The target is a peptidylprolyl isomerase from Cafeteria roenbergensis: MREALQAAADGGARGARSEELASATEFDTGAAFSVNTTFKPKRCSGQLASPGHRVRIHYVGKFVHDSKVFASSFHTGSVPYRMVLGDPSELEAWNVGIEGMCPNERRSIVSPWNMAYGAKGNAKVGVPPKADVKFFIELVSVSERPAPGFSHLAKSRSEDL

The starting binder is a nanobody of 122 residues: QVQLQESGGGLVQAGGSLRLSCAVSGSTLGIFVIDWYRQAPGKQRELVASLLRDGKTNYADSVKGRFTITRDNAKNTVYLQMNSLKPEDTAVYYCHAALAVGPLGREEIHYWGQGTQVTVSS

Here is the predicted structure of the unmutated complex.
């Protein structure tokens, strides 16, 4: 996972978290939701990740508990995942944590289970019930216009004032 | 490149046992749902056993209690232990792996092995 290791090299992501969890944490449940930018290009050109727009992203998902990788776009031929941002059928942690990303920006998202896979988990992706997760996200691209059928999500983001 | 290689097939007398192996290369075993299928001459390929990523297992009714699917993550290998074999278990056995695409697994990539023949004589 080159991008995750690259993100850590800048030092910003490590500064927000205890590096080894050697002290008080049992590191299982109760992880607070957090989003940290781990790389941002000097110039943010193009459309920002906005509700209603298609985004293409690379990702790596790990369990908070043991840091084991459970999902990665690099396992599926390194093809970026495509989603409409703000679509309620996508992970809440992603809809919240990806909004506002600049193309080529990288973020880490720590998510409690209730914003990720919930009490049931997801057996298809190997996530047990009530699993807190961490995602490393790289935004590849954002569509210039909202996706067909999703224009109402774009209108709910008011900068009209 | 993900590849699946079956081994362990052969000729066995009814009532006997075999253990099939499926070695996975090109990726780590733990990201796949691993299945065993079989296809007897003139029949459709049928699911025999599944090993889900969380370790849950499922079996076809015709093999419950006789077949056991297990994995060894250190060897990147899945096994099908087949006991109390019957002539109707004669088939080509295929290892199959499903890889979930995306964070929710709505799409899958499927990989198949070449198959290994199991023949149970009466």
């Amino acid at each position: 996972m080159r991008e995750a290791l690259q993100a850590a090299a800048d030092g910003g992501a490590r500064g927000a978290r205890s590096e080894e969890l050697a002290s008080a944490t049992e590191f299982d449940t109760g992880a607070a939701f957090s989003v940290n930018t781990t790389f941002k290009p000097k110039r943010c050109s193009g459309q920002l990740a906005s509700p209603g727009h298609r985004v293409r992203i690379h990702y790596v998902g790990k369990f908070v508990h043991d840091s084991k990788v459970f999902a990665s776009s690099f396992h599926t031929g390194s093809v970026p995942y495509r989603m409409v941002l703000g679509d309620p059928s996508e992970l809440e942690a992603w809809n919240v944590g990806i909004e506002g990303m600049c193309p080529n920006e990288r973020r880490s998202i720590v998510s409690p289970w209730n914003m990720a896979y919930g009490a049931k988990g997801n057996a298809k992706v190997g996530v047990p019930p009530k699993a807190d997760v961490k995602f490393f996200i790289e935004l590849v691209s954002v569509s210039e216009r909202p996706a067909p059928g999703f224009s109402h999500l774009a209108k709910s983001r008011s900068e009209d004032l | 490149q993900v590849q699946l290689q079956e081994s362990g097939g052969g000729l066995v007398q009814a009532g006997g046992s075999l253990r099939l192996s499926c070695a996975v290369s090109g990726s780590t075993l733990g990201i796949f749902v691993i299945d065993w299928y079989r296809q007897a001459p003139g029949k459709q390929r049928e699911l025999v056993a599944s090993l889900l990523r969380d370790g849950k297992t499922n079996y076809a009714d015709s093999v419950k209690g006789r077949f056991t699917i297990t994995r060894d993550n250190a060897k990147n290998t899945v096994y099908l232990q087949m006991n109390s074999l019957k002539p109707e278990d004669t088939a080509v056995y295929y290892c199959h792996a499903a890889l979930a695409v995306g964070p929710l697994g709505r799409e899958e990539i499927h990989y198949w092995g070449q198959g290994t023949q199991v023949t149970v004589s009466s």

Residues are numbered sequentially along each chain, not by an antibody scheme, and belong to the binder unless identified as the target's.

The site combines aromatic target residues on strands (Tyr59, Phe70, Tyr81) and helices (Trp94, Tyr117) with loops around target Thr76, Glu90 and Val125. CDR3 supplies most of the starting interface, setting Gly102, Pro103 and Leu104 against the aromatic patch. Ile31 in CDR1 rests on target His75, and Arg53 in CDR2 hydrogen bonds to the backbone of target Phe70 and Val125. All structures and outcomes here are model predictions, untested by experiment.

Candidate 1 changes Arg106 to Gly and Ile109 to Tyr in CDR3, and predicted binding is reduced relative to the start. Arginine makes a salt bridge with target Glu90 and hydrogen bonds to target Ser89, all of which glycine gives up. Tyrosine lies against target Thr76 as isoleucine does, so losing the arginine is the likelier cause.

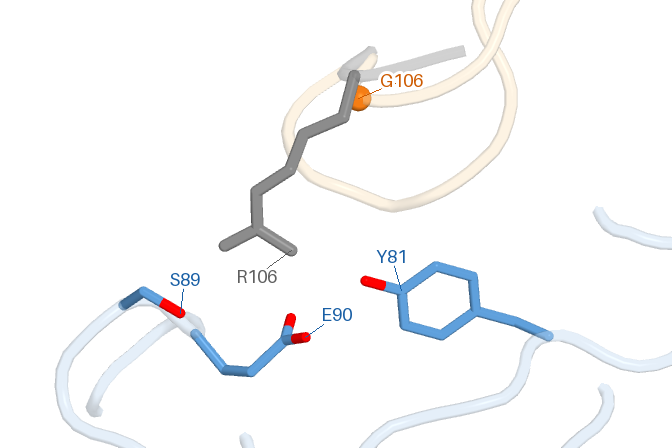
Arg106 to Gly near target Ser89 and Glu90, with the old side chain gray, the new one orange and target residues blue. The close-ups each come from a single predicted structure, whose polar contacts are dashed; the text goes by what most predictions agree on, which may be fewer bonds.

Candidate 2 changes Ser27 to Lys and Leu29 to Thr in CDR1, and predicted affinity rises. Neither original residue holds a steady contact. Now both reach target His75, with Thr29 hydrogen bonding to it and also touching target Phe70. Elsewhere, Phe32, Arg53 and Gly105 gain contacts with target Lys124, while Arg53 loses its bond to target Phe70. A small hydroxyl side chain plausibly suits the histidine, but the gain belongs to the pair, and both are carried forward.

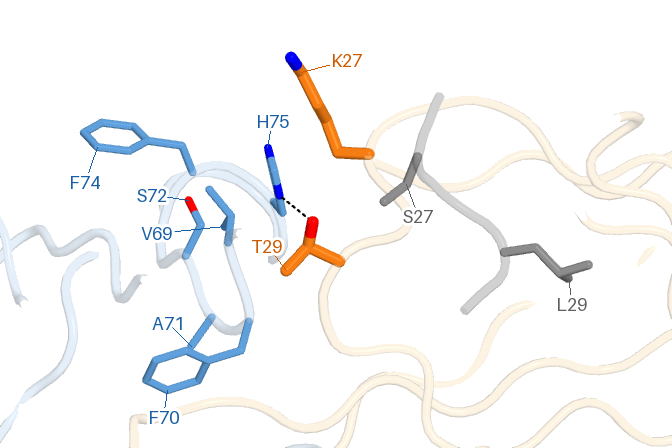
Ser27 to Lys and Leu29 to Thr near target Phe70 and His75, with the old binder laid onto the new pose.

Candidate 3, with Phe32 to Trp in CDR1 and Ala100 to Ser in CDR3, is less likely to bind, by the model, than the best design so far. Both positions still meet target Lys124, and serine adds a hydrogen bond to its backbone. However, Pro103 loses target Leu91 and Ile109 loses target Thr76, which may outweigh the new bond.

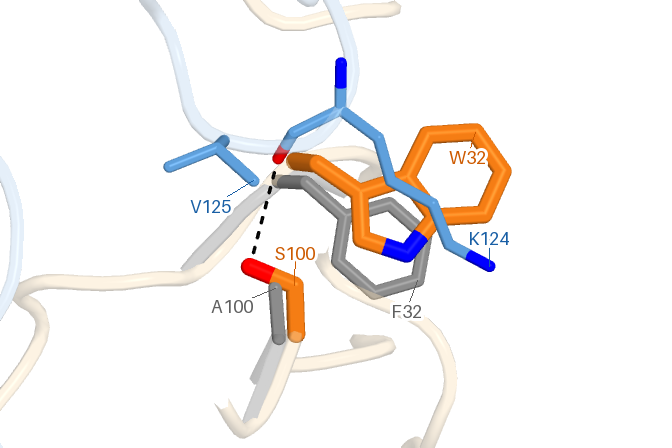
Phe32 to Trp and Ala100 to Ser beside target Lys124 and Val125.

Candidate 4 changes Gly102 to Pro in CDR3, which is predicted to be damaging. Proline keeps the backbone hydrogen bond to target Tyr59 and adds packing against target Tyr59, Ala71 and Thr76. Yet Val101 parts from target Thr76, Leu104 from target Tyr117, and Arg53 loses its bond to target Val125. Fitting the ring seems to disturb the surrounding contacts.

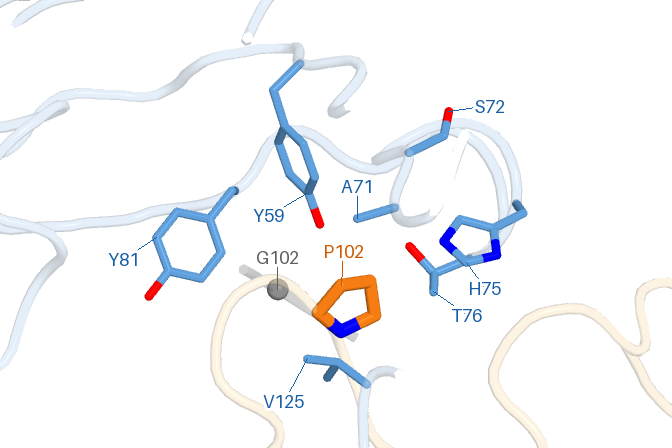
Gly102 to Pro among target Tyr59, Ala71 and Thr76.

Candidate 5 combines Lys27 to Arg in CDR1 with Arg106 to Lys in CDR3, leaving predicted binding essentially unchanged. Arg27 still touches target His75, and Lys106 keeps a hydrogen bond to target Ser89 and the salt bridge with target Glu90. Either positive side chain appears to serve, and the mutations are not kept.

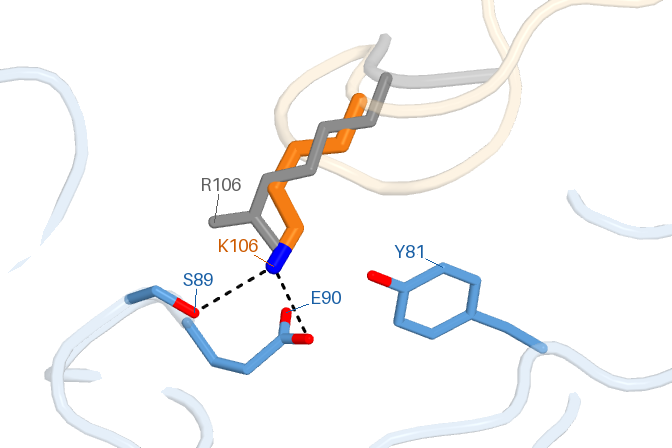
Arg106 to Lys near target Tyr81, Ser89 and Glu90.

Candidate 6 changes Leu104 to Asp in CDR3, and predicted affinity falls. The backbone hydrogen bond to target Asn122 survives, but packing against target Leu91 and Tyr117 disappears. A short, charged side chain is probably a poor match for these nonpolar surfaces, especially with target Glu90 nearby.

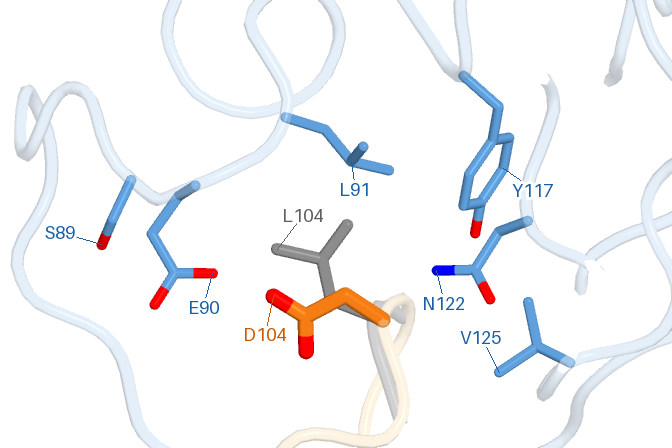
Leu104 to Asp among target Glu90, Leu91, Tyr117 and Asn122.

Candidate 7 changes Gly102 to Ile, and predicted binding is greatly reduced. Glycine brings its backbone up to target Tyr59, whereas with isoleucine the model cannot place the binder reliably. Crowding by the branched side chain is a reasonable inference, though there are no dependable contacts to confirm it.

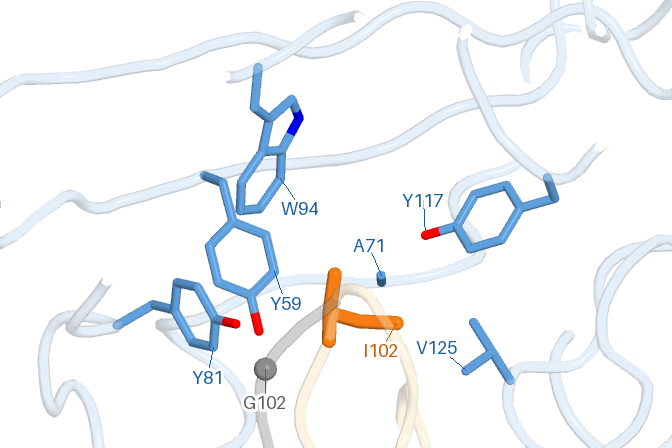
Gly102 to Ile among target Tyr59, Tyr81 and Trp94.

Candidate 8 pairs Gly30 to Ser in CDR1 with Ala100 to Pro in CDR3, a combination predicted to be damaging. Serine, like glycine, finds no lasting partner. Proline keeps alanine's contact with target Lys124 and adds target Val125. Despite some gains elsewhere, Phe32 and Glu108 both lose target Lys124, perhaps because proline constrains the loop.

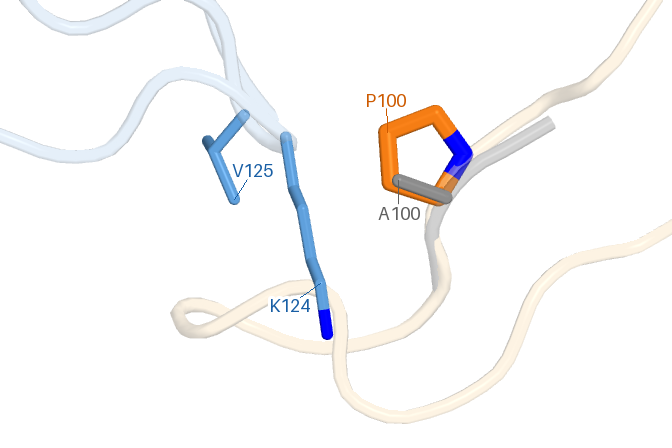
Ala100 to Pro beside target Lys124 and Val125.

Candidate 9 changes Thr29 to Leu in CDR1 and Leu104 to Lys in CDR3, and predicted affinity falls. Leu29 gives up threonine's hold on target Phe70 and His75. Lys104 reaches target Ser89 and Glu90 but leaves target Tyr117. Either loss could be responsible.

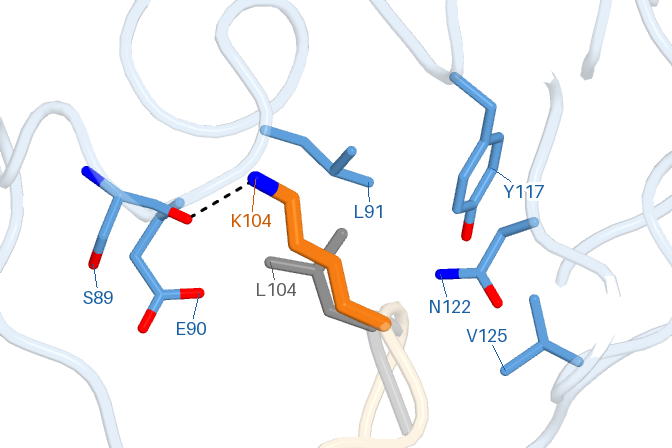
Leu104 to Lys among target Ser89, Glu90, Leu91 and Tyr117.

Candidate 10, Val101 to His in CDR3, is predicted to be tolerated, with no clear gain. Histidine preserves valine's packing against target Thr76, hydrogen bonds to it and touches target Ser73. The cost of drawing a polar group out of water may cancel these additions, and valine stays.

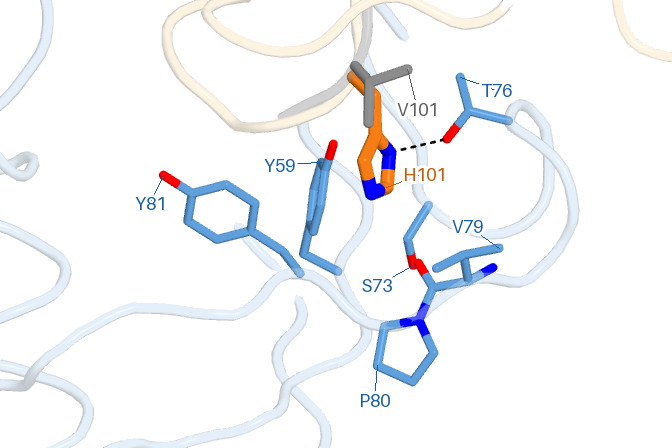
Val101 to His near target Ser73, Thr76 and Tyr81.

Candidate 11 changes Gly102 to Trp and is far less likely to bind, by the model. No trustworthy pose emerges to show whether the bond to target Tyr59 survives. As with isoleucine, the side chain probably demands more room than the site offers.

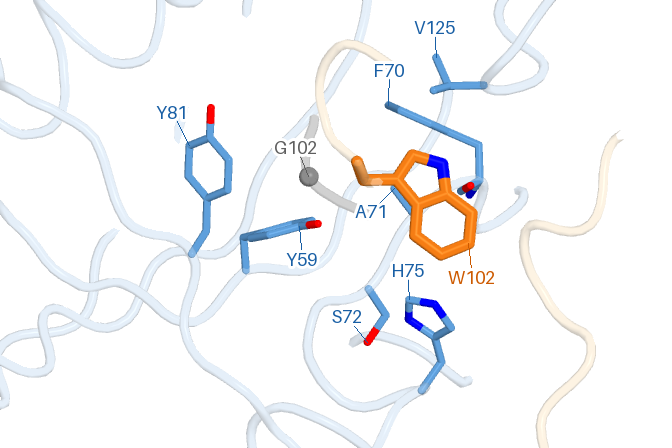
Gly102 to Trp among target Tyr59, Phe70 and Tyr81.

Candidate 12 changes Pro103 to Ala in CDR3, and predicted binding is improved. Alanine keeps the packing against target Leu91 and Trp94 and the backbone hydrogen bond to target Tyr117, but sheds proline's contacts with target Tyr59 and Tyr81. Val101 now reaches target Tyr81, while Leu104 leaves target Leu91. The contacts alone do not explain the gain, though a less constrained loop may settle more comfortably. Ala103 joins the best design so far.

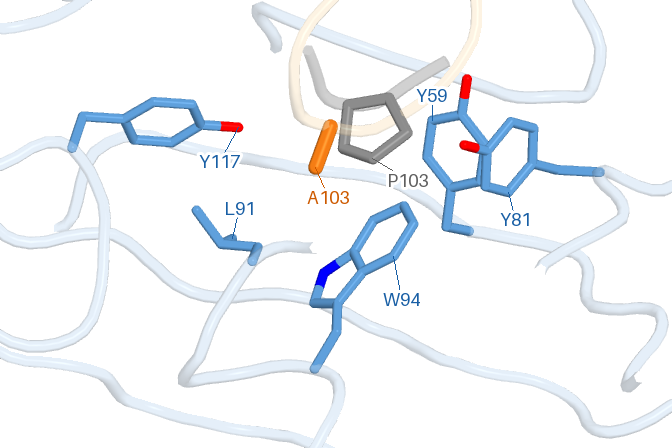
Pro103 to Ala among target Tyr59, Tyr81, Leu91, Trp94 and Tyr117.

Candidate 13 carries Lys27 to Ser in CDR1 and Ala100 to Tyr in CDR3, and predicted affinity falls sharply. The two positions still touch target His75 and Lys124, respectively. The losses lie elsewhere: Phe32 leaves target Lys124, and Arg53 loses its bond to target Val125 and its packing against target Gly126. The bulky tyrosine may push these partners apart, although its effect is not isolated.

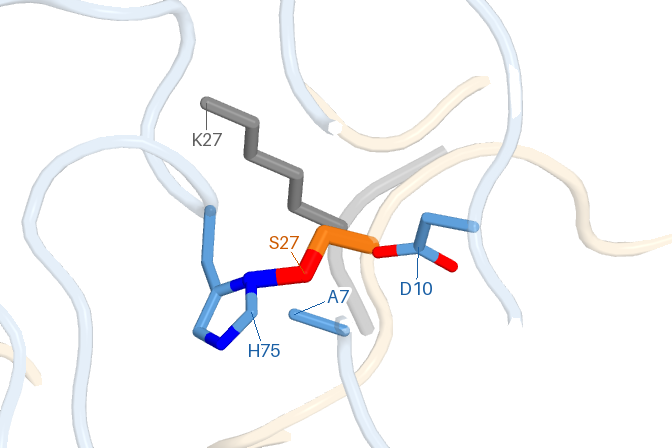
Lys27 to Ser near target Ala7, Asp10 and His75, with the old binder laid onto the new pose.

Candidate 14 changes Leu99 to Arg and Gly102 to Tyr in CDR3, and the pair is predicted to be severely damaging. The original residues contact target Thr76 and Tyr59, respectively, but the mutant's placement is too uncertain to interpret. Bulk at position 102 would fit the earlier results, and arginine may also contribute.

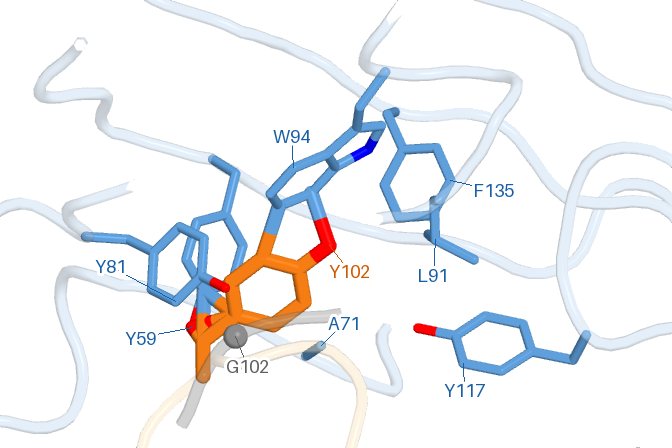
Gly102 to Tyr among target Tyr59, Trp94, Tyr117 and Phe135.

Candidate 15 combines Lys27 to Gly in CDR1 with Gly102 to Tyr in CDR3, and predicted binding is again greatly reduced. The side chain that touches target His75 is gone, and the model finds no convincing arrangement of the complex. Tyr102, shared with the previous candidate, is the stronger suspect.

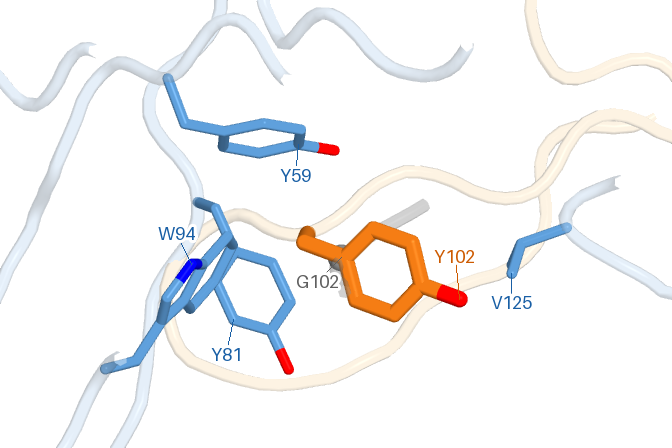
Gly102 to Tyr near target Tyr59, Tyr81 and Trp94, with the variant laid onto the earlier design's pose.

Candidate 16 changes Gly30 to Asn in CDR1 and Ile109 to Arg in CDR3, which is predicted to be advantageous. Where glycine only grazes target Phe70, asparagine hydrogen bonds to the backbone of target Ser72 and rests against target Thr76. Arginine trades isoleucine's packing on target Thr76 for a hydrogen bond to its backbone. Arg53 also regains its bond to target Phe70, while Ala100 loses target Lys124. Both new side chains can donate hydrogen bonds, which may suit this stretch of target backbone, and both are carried forward.

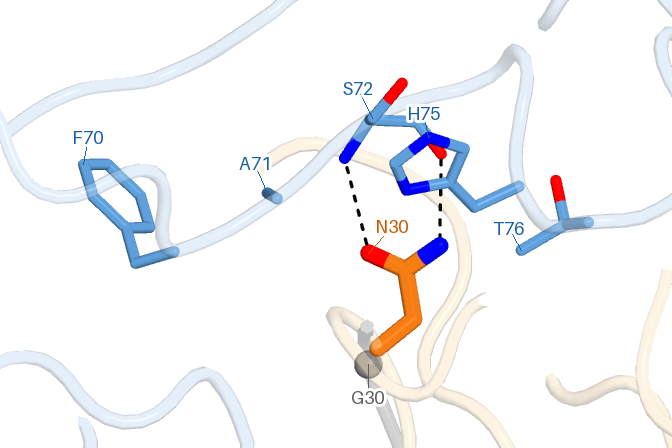
Gly30 to Asn near target Phe70, Ser72 and Thr76.

Candidate 17 changes Gly105 to Tyr in CDR3, and predicted affinity falls steeply. Packing against target Lys124 replaces glycine's backbone hydrogen bond to it. The binder shifts, gaining some packing nearby but breaking the bond from Leu104 to target Asn122. Glycine probably allows a loop shape that tyrosine cannot easily adopt.

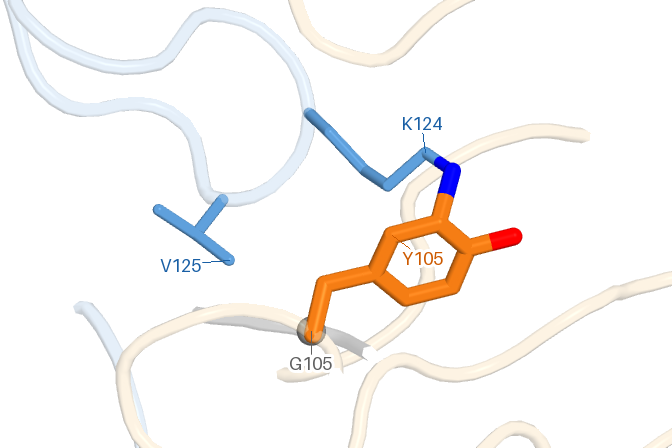
Gly105 to Tyr beside target Lys124 and Val125.

Candidate 18, with Phe32 to Glu in CDR1 and Leu104 to Asn in CDR3, is much less likely to bind, by the model. Despite its opposite charge, glutamate hardly reaches target Lys124, on which phenylalanine rests. Asparagine exchanges leucine's packing against target Glu90 and Tyr117 for hydrogen bonds to target Tyr81 and Glu90. The pose moves, and Lys27 and Thr29 lose contacts, suggesting that these polar groups cannot replace the nonpolar packing.

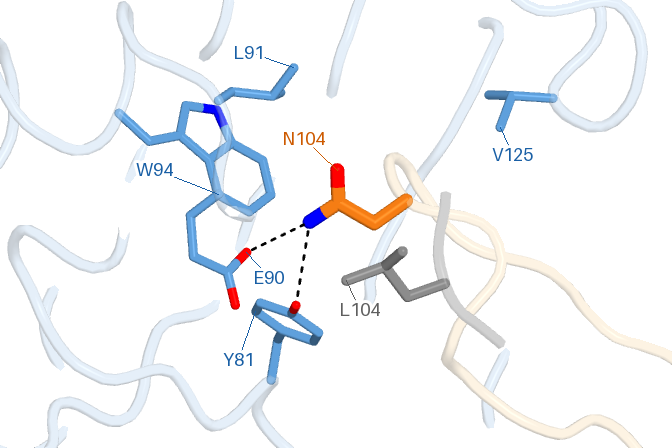
Leu104 to Asn near target Tyr81, Glu90 and Leu91, with the old binder laid onto the new pose.

The best design overall is candidate 16, whose predicted binding is greatly improved over the start and whose interface is modelled with confidence. It carries Ser27 to Lys, Leu29 to Thr, Gly30 to Asn, Pro103 to Ala and Ile109 to Arg.

Its sequence is: QVQLQESGGGLVQAGGSLRLSCAVSGKTTNIFVIDWYRQAPGKQRELVASLLRDGKTNYADSVKGRFTITRDNAKNTVYLQMNSLKPEDTAVYYCHAALAVGALGREERHYWGQGTQVTVSS

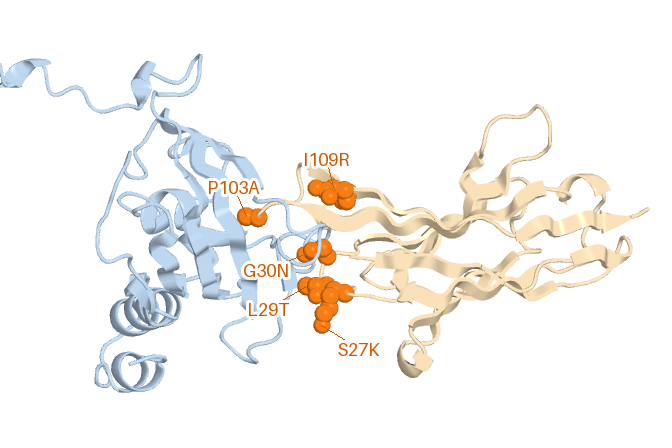
The final complex, with the target pale blue, the binder pale orange and the side chains that differ from the start as orange spheres.

Against this target, the predictions favor a compact CDR3 tip whose backbone, from positions 102 to 105, hydrogen bonds to target Tyr59, Tyr117, Asn122 and Lys124. That means glycine at 102 and 105, alanine in preference to proline at 103, and a nonpolar leucine at 104. Arginine or lysine suits position 106, near target Ser89 and Glu90. Phe32 and Glu108 support the tip by holding target Lys124, while Arg53 bonds to the target backbone.

Along target residues 70 to 76, the predictions favor polar partners: Lys27 with Thr29, and Asn30 with Arg109, each supported as a pair. They argue most strongly against bulk at 102 or 105. They also disfavor aspartate at 104 and, on the evidence of paired mutations only, other polar residues there and replacements for Phe32 or Ala100. Throughout, a new contact at the mutated position is no assurance of a predicted gain, particularly when established contacts around it are lost.